# Designing a minibinder for a lysozyme inhibitor LprI-like domain

The target is a lysozyme inhibitor LprI-like N-terminal domain-containing protein from Pseudomonadota.

Target sequence: MKRFLLTALVAACSPLSVFASDCMDTASTQGEMNKCAHQLYKAADKQLNDTYHSVTTRLGDDAQIKKKLVAAQRNWVAFRDAECDFVAFQTAGGTVEPMVKLLCLEKVTTKRAAELQDYLDCQEGDTSCPLPPAK

Starting binder: GKLTEKELREGIDSLYFLEFLFKAYKRAEARGDKANVERVKKLMKEELEKLKKILKGIDNIEDTPMAKILKKRLKRRHEKQKEMLKEMKKIIKQ

Folding the sequences together gives this model.
Amino acid sequence: MKRFLLTALVAACSPLSVFASDCMDTASTQGEMNKCAHQLYKAADKQLNDTYHSVTTRLGDDAQIKKKLVAAQRNWVAFRDAECDFVAFQTAGGTVEPMVKLLCLEKVTTKRAAELQDYLDCQEGDTSCPLPPAK
Amino acid sequence: GKLTEKELREGIDSLYFLEFLFKAYKRAEARGDKANVERVKKLMKEELEKLKKILKGIDNIEDTPMAKILKKRLKRRHEKQKEMLKEMKKIIKQ
């Protein structure tokens, strides 16, 4: 259902508005912020997984380059986890720790999704692009 | 009495929550959302008072290794955020 016609009536956030960015504007407690950070990370993770799938599809049957992609992504996952453990370390044992870690995870994951999307969006003739052109 | 490990963690939590509130204030102000600006200012005021009470006790803490570590973390982050906190205090006076 399109939301275009209901803008005047939506005083309460729609599920889509609450799910993504709008929960950061309405959260009033640490618990609500932790829940919001979790929702933001889940959305970033889905975006990355969808983009990663698009990249694997663009690579077709080339098993050798797909192995390189898998290796890069596995190392990236290890980096993501270690980086966000480091970023959140000073909050350990506090009620804010989940929010700090999840916002870090969301940020790093969003950046990775954008990097993979850049590969999908290579201009024709870009010799530095690891992907074949879109058919 | 002495500030506990729990209270020191609450001070650290407050500094992170205040940073979130400051960003929420800036977003609400930029889009002209006056109702949300007032909501966030009230939350900022309440959290600044909570932090102030903890900082008043900062020189009398529980005698544990973790409390000493938490005190250092709290003081370091408080110093890093002092310009933000100063601006927030101006904002809540408006």
């Amino acid at each position: 259902m399109k939301r275009f016609l209901l803008t005047a009536l939506v005083a309460a956030c729609s599920p889509l508005s609450v799910f993504a960015s709008d929960c950061m504007d309405t959260a009033s407690t640490q618990g609500e912020m932790n829940k919001c950070a979790h929702q933001l990370y889940k959305a970033a993770d889905k975006q990355l997984n969808d983009t990663y799938h698009s990249v694997t599809t663009r690579l077709g049957d080339d098993a050798q380059i797909k192995k390189k992609l898998v290796a890069a992504q596995r190392n990236w996952v290890a980096f993501r986890d270690a980086e966000c453990d480091f970023v959140a370390f000073q909050t350990a044992g506090g009620t804010v720790e989940p929010m700090v870690k999840l916002l870090c995870l969301e940020k790093v994951t969003t950046k990775r999704a954008a990097e993979l999307q850049d590969y999908l969006d290579c201009q024709e003739g870009d010799t530095s692009c690891p992907l074949p052109p879109a058919k | 009495g002495k500030l506990t490990e729990k209270e020191l963690r609450e001070g650290i939590d407050s500094l992170y929550f205040l940073e979130f509130l400051f960003k929420a204030y800036k977003r609400a102000e930029a889009r002209g959302d006056k109702a949300n600006v007032e909501r966030v200012k009230k939350l900022m005021k309440e959290e600044l008072e909570k932090l102030k009470k903890i900082l008043k006790g900062i020189d009398n803490i529980e005698d544990t290794p973790m409390a000493k570590i938490l005190k250092k973390r709290l003081k370091r982050r408080h110093e890093k955020q002092k310009e933000m906190l100063k601006e927030m205090k101006k904002i809540i006076k408006q």

All structures and binding effects described here are computed predictions, not experimental measurements.

## The binder's first helix and its neighbours

What happens when Arg27 to Lys is made in the starting binder, which serves as the template until a variant improves on it? Predicted affinity is essentially unchanged, so the template stays. Arginine forms a salt bridge with the target's Asp25 and a hydrogen bond to the backbone of its Met24. Lysine gives up the hydrogen bond but keeps the bridge, suggesting that charge is what counts here.

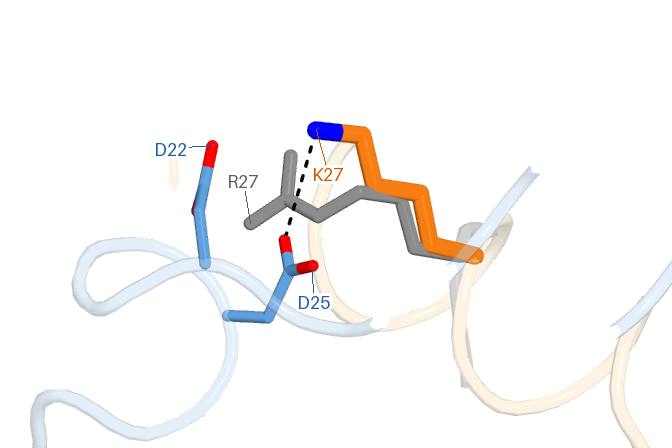
Arg27 to Lys near target Asp22 and Asp25, with the old binder laid onto the new pose, the old side chain gray, the new one orange and target residues blue. Only one of the repeated predictions is pictured each time, with dashes for its possible hydrogen bonds; the discussion ignores those that don't recur across predictions.

How does the binder respond to Tyr16 to Trp? The variant is expected to be a weaker binder and is dropped. Both rings lie against the target's Thr91, Val96 and Val100, so the contacts do not explain the difference. The larger indole may simply fit this mostly nonpolar patch less well.

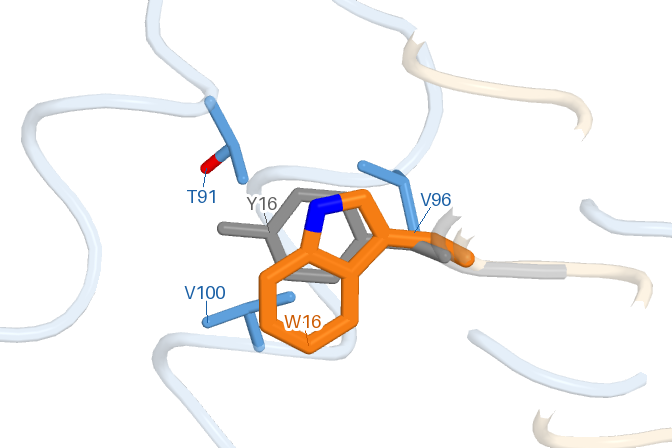
Tyr16 to Trp beside target Thr91, Val96 and Val100.

What if Arg27 to Lys is paired with Arg76 to Lys? Affinity is expected to stay about the same, and neither mutation is kept. Lys27 again preserves the salt bridge to target Asp25. Position 76, in the binder's third helix, has no lasting contact with the target as either residue.

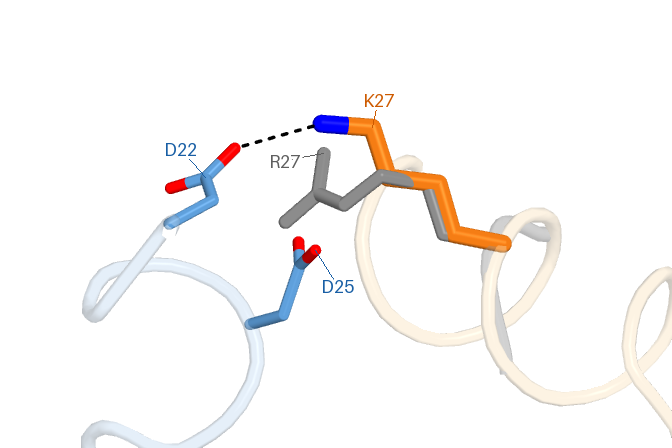
Arg27 to Lys near target Asp22 and Asp25, with the old binder overlaid on the new pose.

What do Phe20 to Leu and Arg39 to Ser do together? They are expected to reduce affinity sharply and are discarded. In the template, Phe20 rests against the target's Met24 and Met33. Arg39, in the second helix, hydrogen-bonds to the target's Asp25 backbone and Ser28 while leaning on Thr26. Serine is probably too short to span those residues, but the variant has no reliable placement, and either mutation could be responsible.

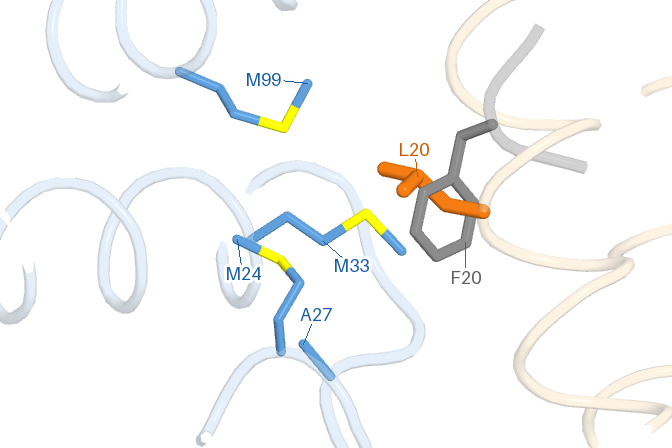
Phe20 to Leu with target Met24, Ala27, Met33 and Met99.

What is the effect of Arg31 to Tyr? A weaker binder is expected, so the arginine stays. Like Arg27, it forms a salt bridge with target Asp25, whereas the uncharged tyrosine finds no stable partner. This acidic spot appears to favor a positive charge at position 31.

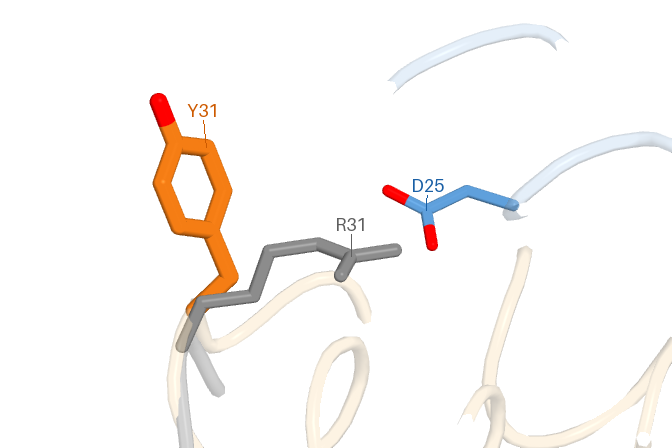
Arg31 to Tyr near target Asp25.

## Around the target's Met33 and Ser28

How does a variant with Phe20 to Met and Lys93 to Ala compare? It is expected to be a much stronger binder and becomes the template, carrying both mutations forward. Met20 keeps the phenylalanine's contacts with target Met24 and Met33 and also reaches Met99 and Leu103, while the binder's Phe17 gains contact with target Ser28. A flexible, nonpolar side chain plausibly adapts to this methionine-rich surface better than a rigid ring. Position 93 lies away from the interface before and after, but no variant separates the two mutations, so the gain belongs to the pair.

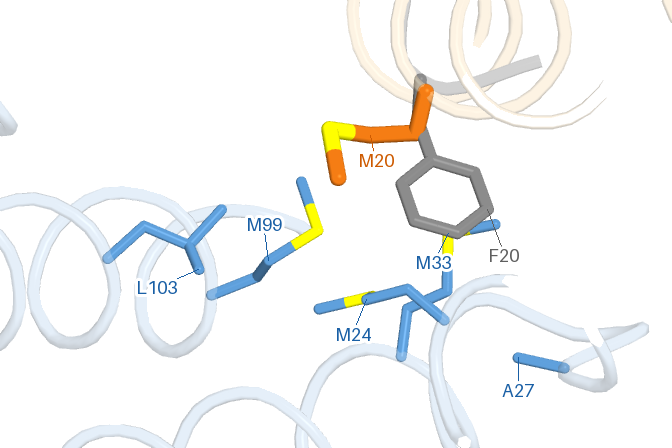
Phe20 to Met among target Met24, Ala27, Met33, Met99 and Leu103.

What follows from Phe17 to Met combined with Leu43 to Thr? The pair is expected to reduce affinity and is not kept. In the template, Phe17 covers the target's Ser28, Thr29, Gln30 and Met33, while methionine retains only Thr29 and Met33. In the second helix, Leu43 rests on target Ser28, which the shorter threonine only grazes. The binder's Leu21 gains contact with target Met33, but thinner coverage around Ser28 may outweigh that.

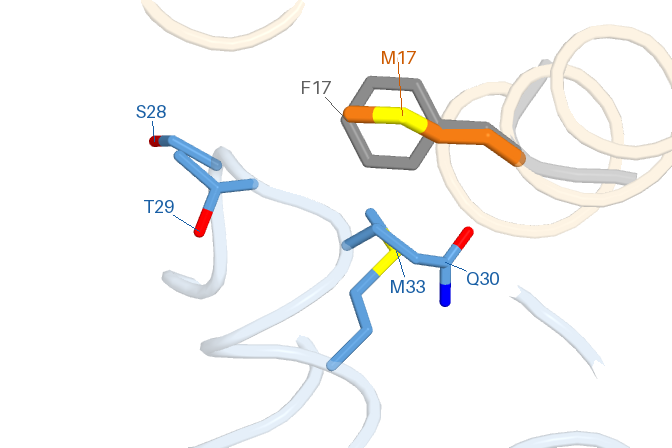
Phe17 to Met beside target Ser28, Thr29, Gln30 and Met33.

What about Leu43 to Ala together with Arg73 to Gln? This variant is expected to be a far weaker binder, and the template stands. Alanine removes most of the side chain that met target Ser28, and glutamine shortens and neutralizes the third-helix residue that lay against target Gln90. With no dependable model of the complex, their separate effects are unknown.

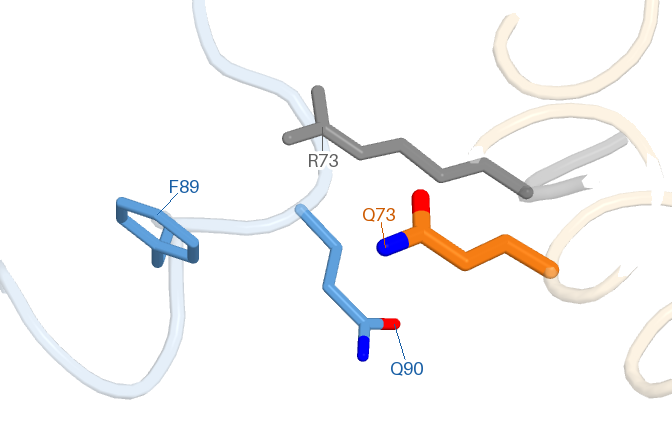
Arg73 to Gln near target Phe89 and Gln90.

How do Phe17 to His and Arg73 to Lys fare? They are expected to reduce affinity greatly, so both are set aside. Histidine offers a smaller, more polar ring to the surface around target Met33, and lysine keeps the charge near target Gln90 but lacks arginine's flat guanidinium group. Either might matter, though the binding mode is too uncertain to tell.

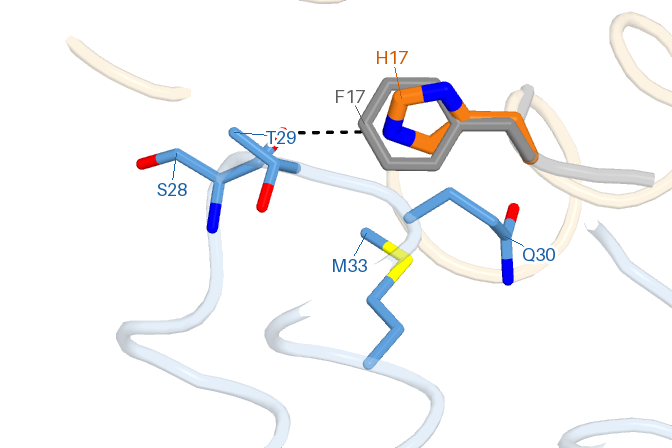
Phe17 to His beside target Ser28, Thr29, Gln30 and Met33.

## Along the first helix, from Asp13 to Ala24

What results from Asp13 to Ser with Ala24 to Leu? The variant is expected to bind more weakly and is not adopted. Asp13 sits against the target's Gly94 to Val96 stretch, hydrogen-bonding to the backbone and to the Thr95 side chain. Serine keeps the backbone bonds but loses the side-chain bond and the contact with Gly94, although the binder's Glu10 now bonds to Thr95.

Farther along, Ala24 only brushes target Met24 and Asp25, whereas leucine presses against Met24 and Met33. The binder's Phe17, Met20 and Asn36 lose contact with target Ser28, Met33 and the Asp25 backbone, respectively. Leucine may be crowding its neighbours, but the serine could also account for the decline.

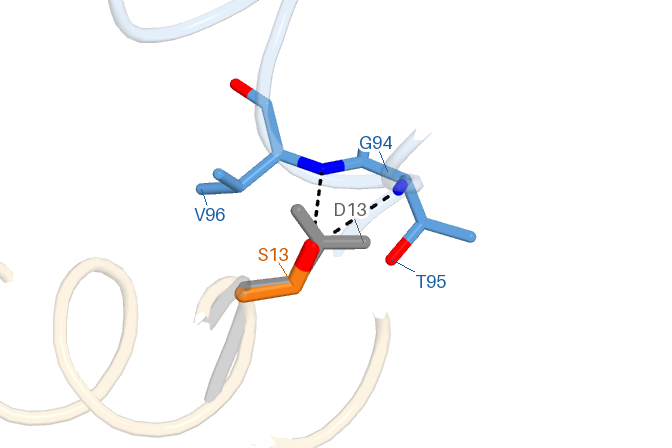
Asp13 to Ser at target Gly94, Thr95 and Val96, with the old binder superposed on the new pose.

What does Phe17 to Pro do on its own? A much weaker binder is expected, and the mutation is dropped. No convincing bound arrangement emerges. Proline removes the ring that spanned target Ser28, Thr29, Gln30 and Met33, and its missing backbone amide hydrogen probably disturbs the helix that carries most of the interface.

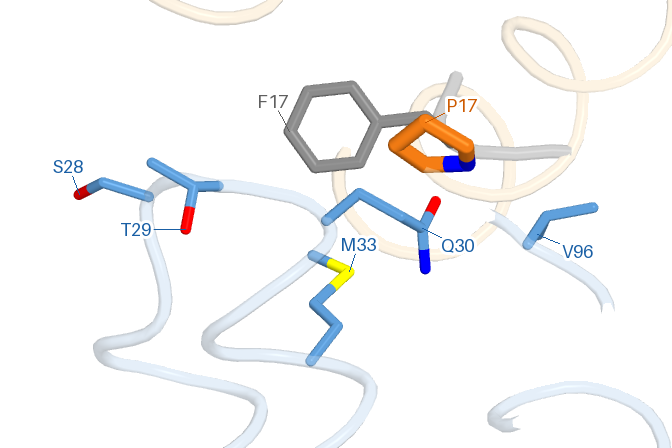
Phe17 to Pro, laid onto the template's pose, with target Ser28, Thr29, Gln30, Met33 and Val96.

How does Ala24 to His affect the design? It is expected to reduce affinity substantially, so alanine remains. Histidine adds contacts, hydrogen-bonding to the backbone of target Met24 and touching both Met24 and Met33, while the binder's Phe17 loses target Ser28. These changes hardly explain so large a drop. One inference is that a rigid, polar ring is costly to bury between methionines.

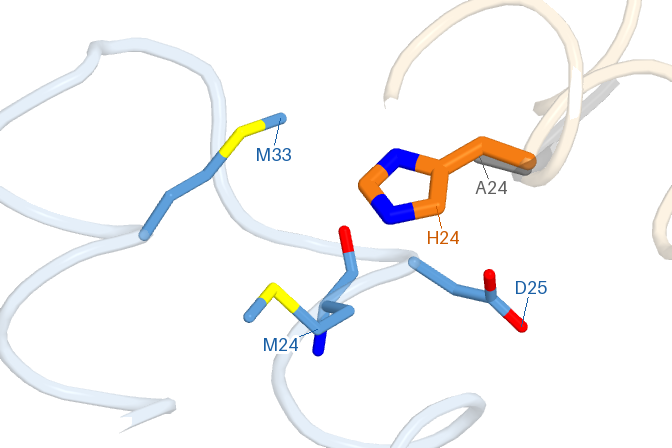
Ala24 to His near target Met24, Asp25 and Met33.

## The target's Asp25 to Ser28 segment

What happens with Leu43 to Gly? The variant is expected to be a weaker binder and is discarded. Glycine has no side chain to meet target Ser28. The binder's Phe17 also loses Ser28, and Arg39 loses its hold on the target's Asp25 backbone and Thr26. Leucine therefore seems to support the surrounding contacts, and glycine may also loosen the second helix.

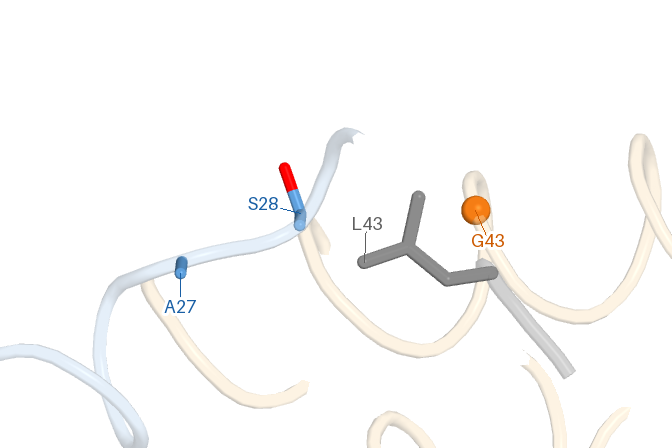
Leu43 to Gly beside target Ala27 and Ser28.

What is the result of Arg31 to Gln plus Arg39 to His? Together they are expected to reduce affinity severely, and neither is retained. Glutamine cannot form Arg31's salt bridge with target Asp25. Histidine probably lacks the reach of Arg39, which in this template bonds to the target's Ser28 and to the backbone of Asp25 and Ala27. The complex cannot be modelled with confidence, so these explanations remain inferences.

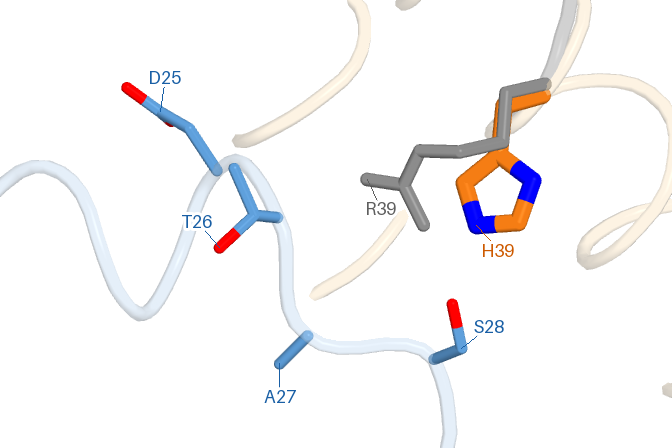
Arg39 to His, placed on the template's pose, with target Asp25, Thr26, Ala27 and Ser28.

## The target's nonpolar surface and its rim

How does Met20 to Ile with Arg73 to Glu turn out? The variant is expected to be a far weaker binder, leaving the template in place. Isoleucine is shorter and stiffer than methionine and may not reach across target Met24, Met33, Met99 and Leu103. Glutamate reverses the charge beside target Gln90. No trustworthy pose is available to show which change matters more.

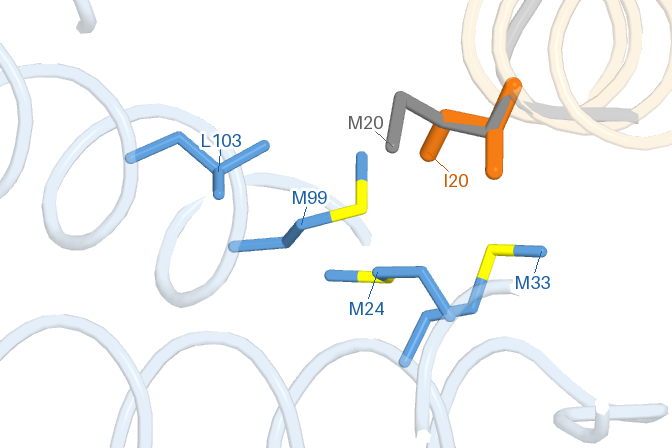
Met20 to Ile, overlaid on the template's pose, among target Met24, Met33, Met99 and Leu103.

What comes of Tyr16 to Glu and Phe17 to Ala? They are expected to reduce affinity drastically and are not carried forward. The binder's position on the target becomes uncertain. Two adjacent aromatic rings are gone: a charge replaces the one facing target Thr91, Val96 and Val100, and a methyl group replaces the one over Met33. Much of the buried nonpolar surface is presumably lost.

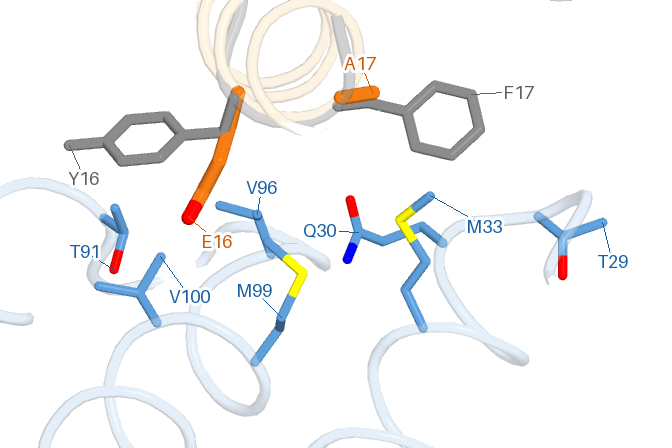
Tyr16 to Glu and Phe17 to Ala, laid onto the template's pose, with target Thr29, Gln30, Met33, Thr91, Val96, Met99 and Val100.

What if Tyr16 to Met accompanies Arg39 to Lys? A much weaker binder is expected, so the template is unchanged. Methionine stays nonpolar but offers target Val96 and Val100 no flat ring. Lysine stays positive but has fewer hydrogen-bond donors for the target's Asp25 to Ser28 segment. The docking is unreliable, and neither mutation can be singled out.

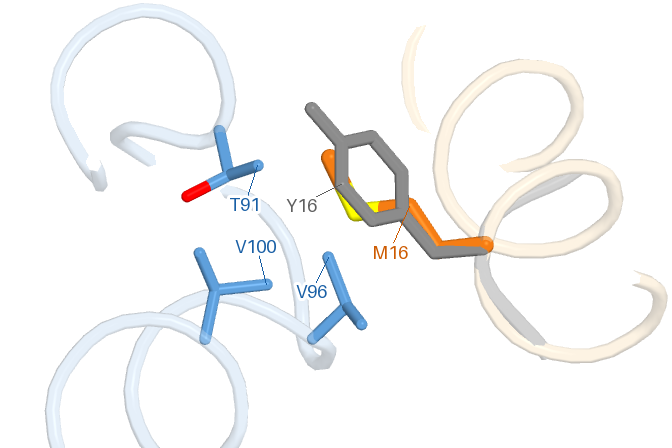
Tyr16 to Met, superposed on the template's pose, beside target Thr91, Val96 and Val100.

What does Tyr16 to Asp do alone? It is expected to reduce affinity heavily and is dropped. No well-defined complex is predicted. A short, charged side chain is probably a poor match for target Thr91, Val96 and Val100. Taken with the tryptophan variant, this suggests that the site wants an aromatic ring of about tyrosine's size.

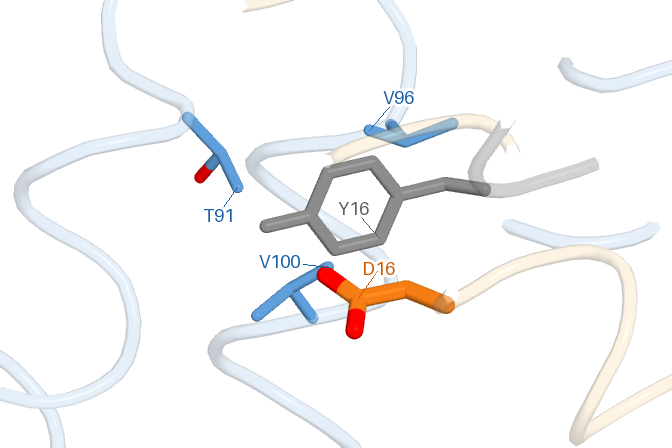
Tyr16 to Asp beside target Thr91, Val96 and Val100.

How does the binder respond to Ala24 to Ile? The mutation is expected to enhance affinity, and this variant becomes the template. Isoleucine turns alanine's glancing contact with target Met24 and Asp25 into real packing. The binder's Leu21 gains target Met33, while Met20 gives up Leu103. Unlike leucine and histidine at this position, isoleucine does not extend to target Met33, and Phe17 keeps its contact with target Ser28. Its compact, branched shape seems to fill the gap with little disturbance.

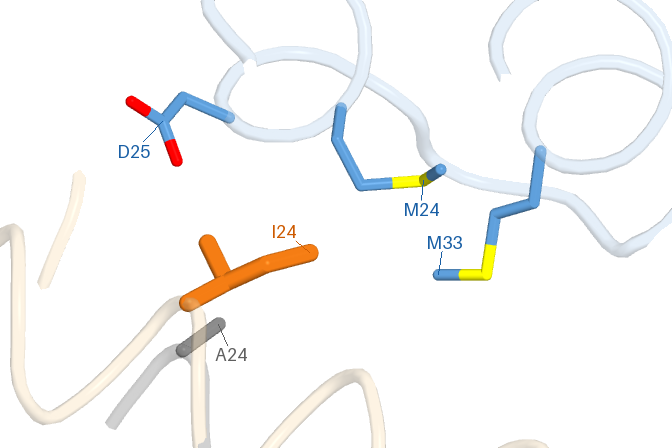
Ala24 to Ile near target Met24, Asp25 and Met33.

## What this target wants from a binder

The best design carries Phe20 to Met, Ala24 to Ile and Lys93 to Ala. It is expected to be a much stronger binder than the starting design, and its interface is modelled with confidence.

Final binder: GKLTEKELREGIDSLYFLEMLFKIYKRAEARGDKANVERVKKLMKEELEKLKKILKGIDNIEDTPMAKILKKRLKRRHEKQKEMLKEMKKIIAQ

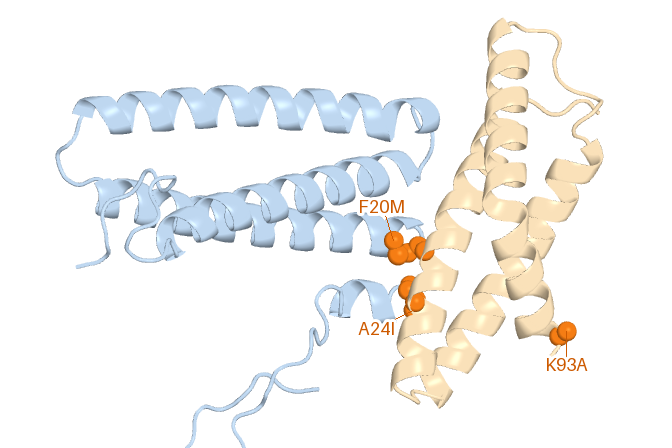
The final complex, with the target pale blue, the binder pale orange and the side chains that differ from the start as orange spheres.

The predictions favor a closely fitted nonpolar face on the binder's first helix. That means tyrosine at 16 against target Thr91, Val96 and Val100, phenylalanine at 17 over target Met33, and isoleucine at 24 against target Met24 and Asp25. Methionine at 20 suits the target's methionine cluster, although it was introduced only alongside Ala93.

Around that face, the predictions favor positive charges at binder positions 27 and 31 for target Asp25, with lysine serving as well as arginine at 27. Leu43 is worth keeping over target Ser28. So are Asp13 at the target's Gly94 to Val96 stretch, Arg39 along its Asp25 to Ser28 segment and Arg73 at its Gln90, though these were changed only in combination with other mutations.

The predictions argue against acidic residues or tryptophan at 16, proline at 17, histidine at 24, loss of charge at 31 and glycine at 43. Extra contacts appear useful only when the side chain's shape and polarity suit the site.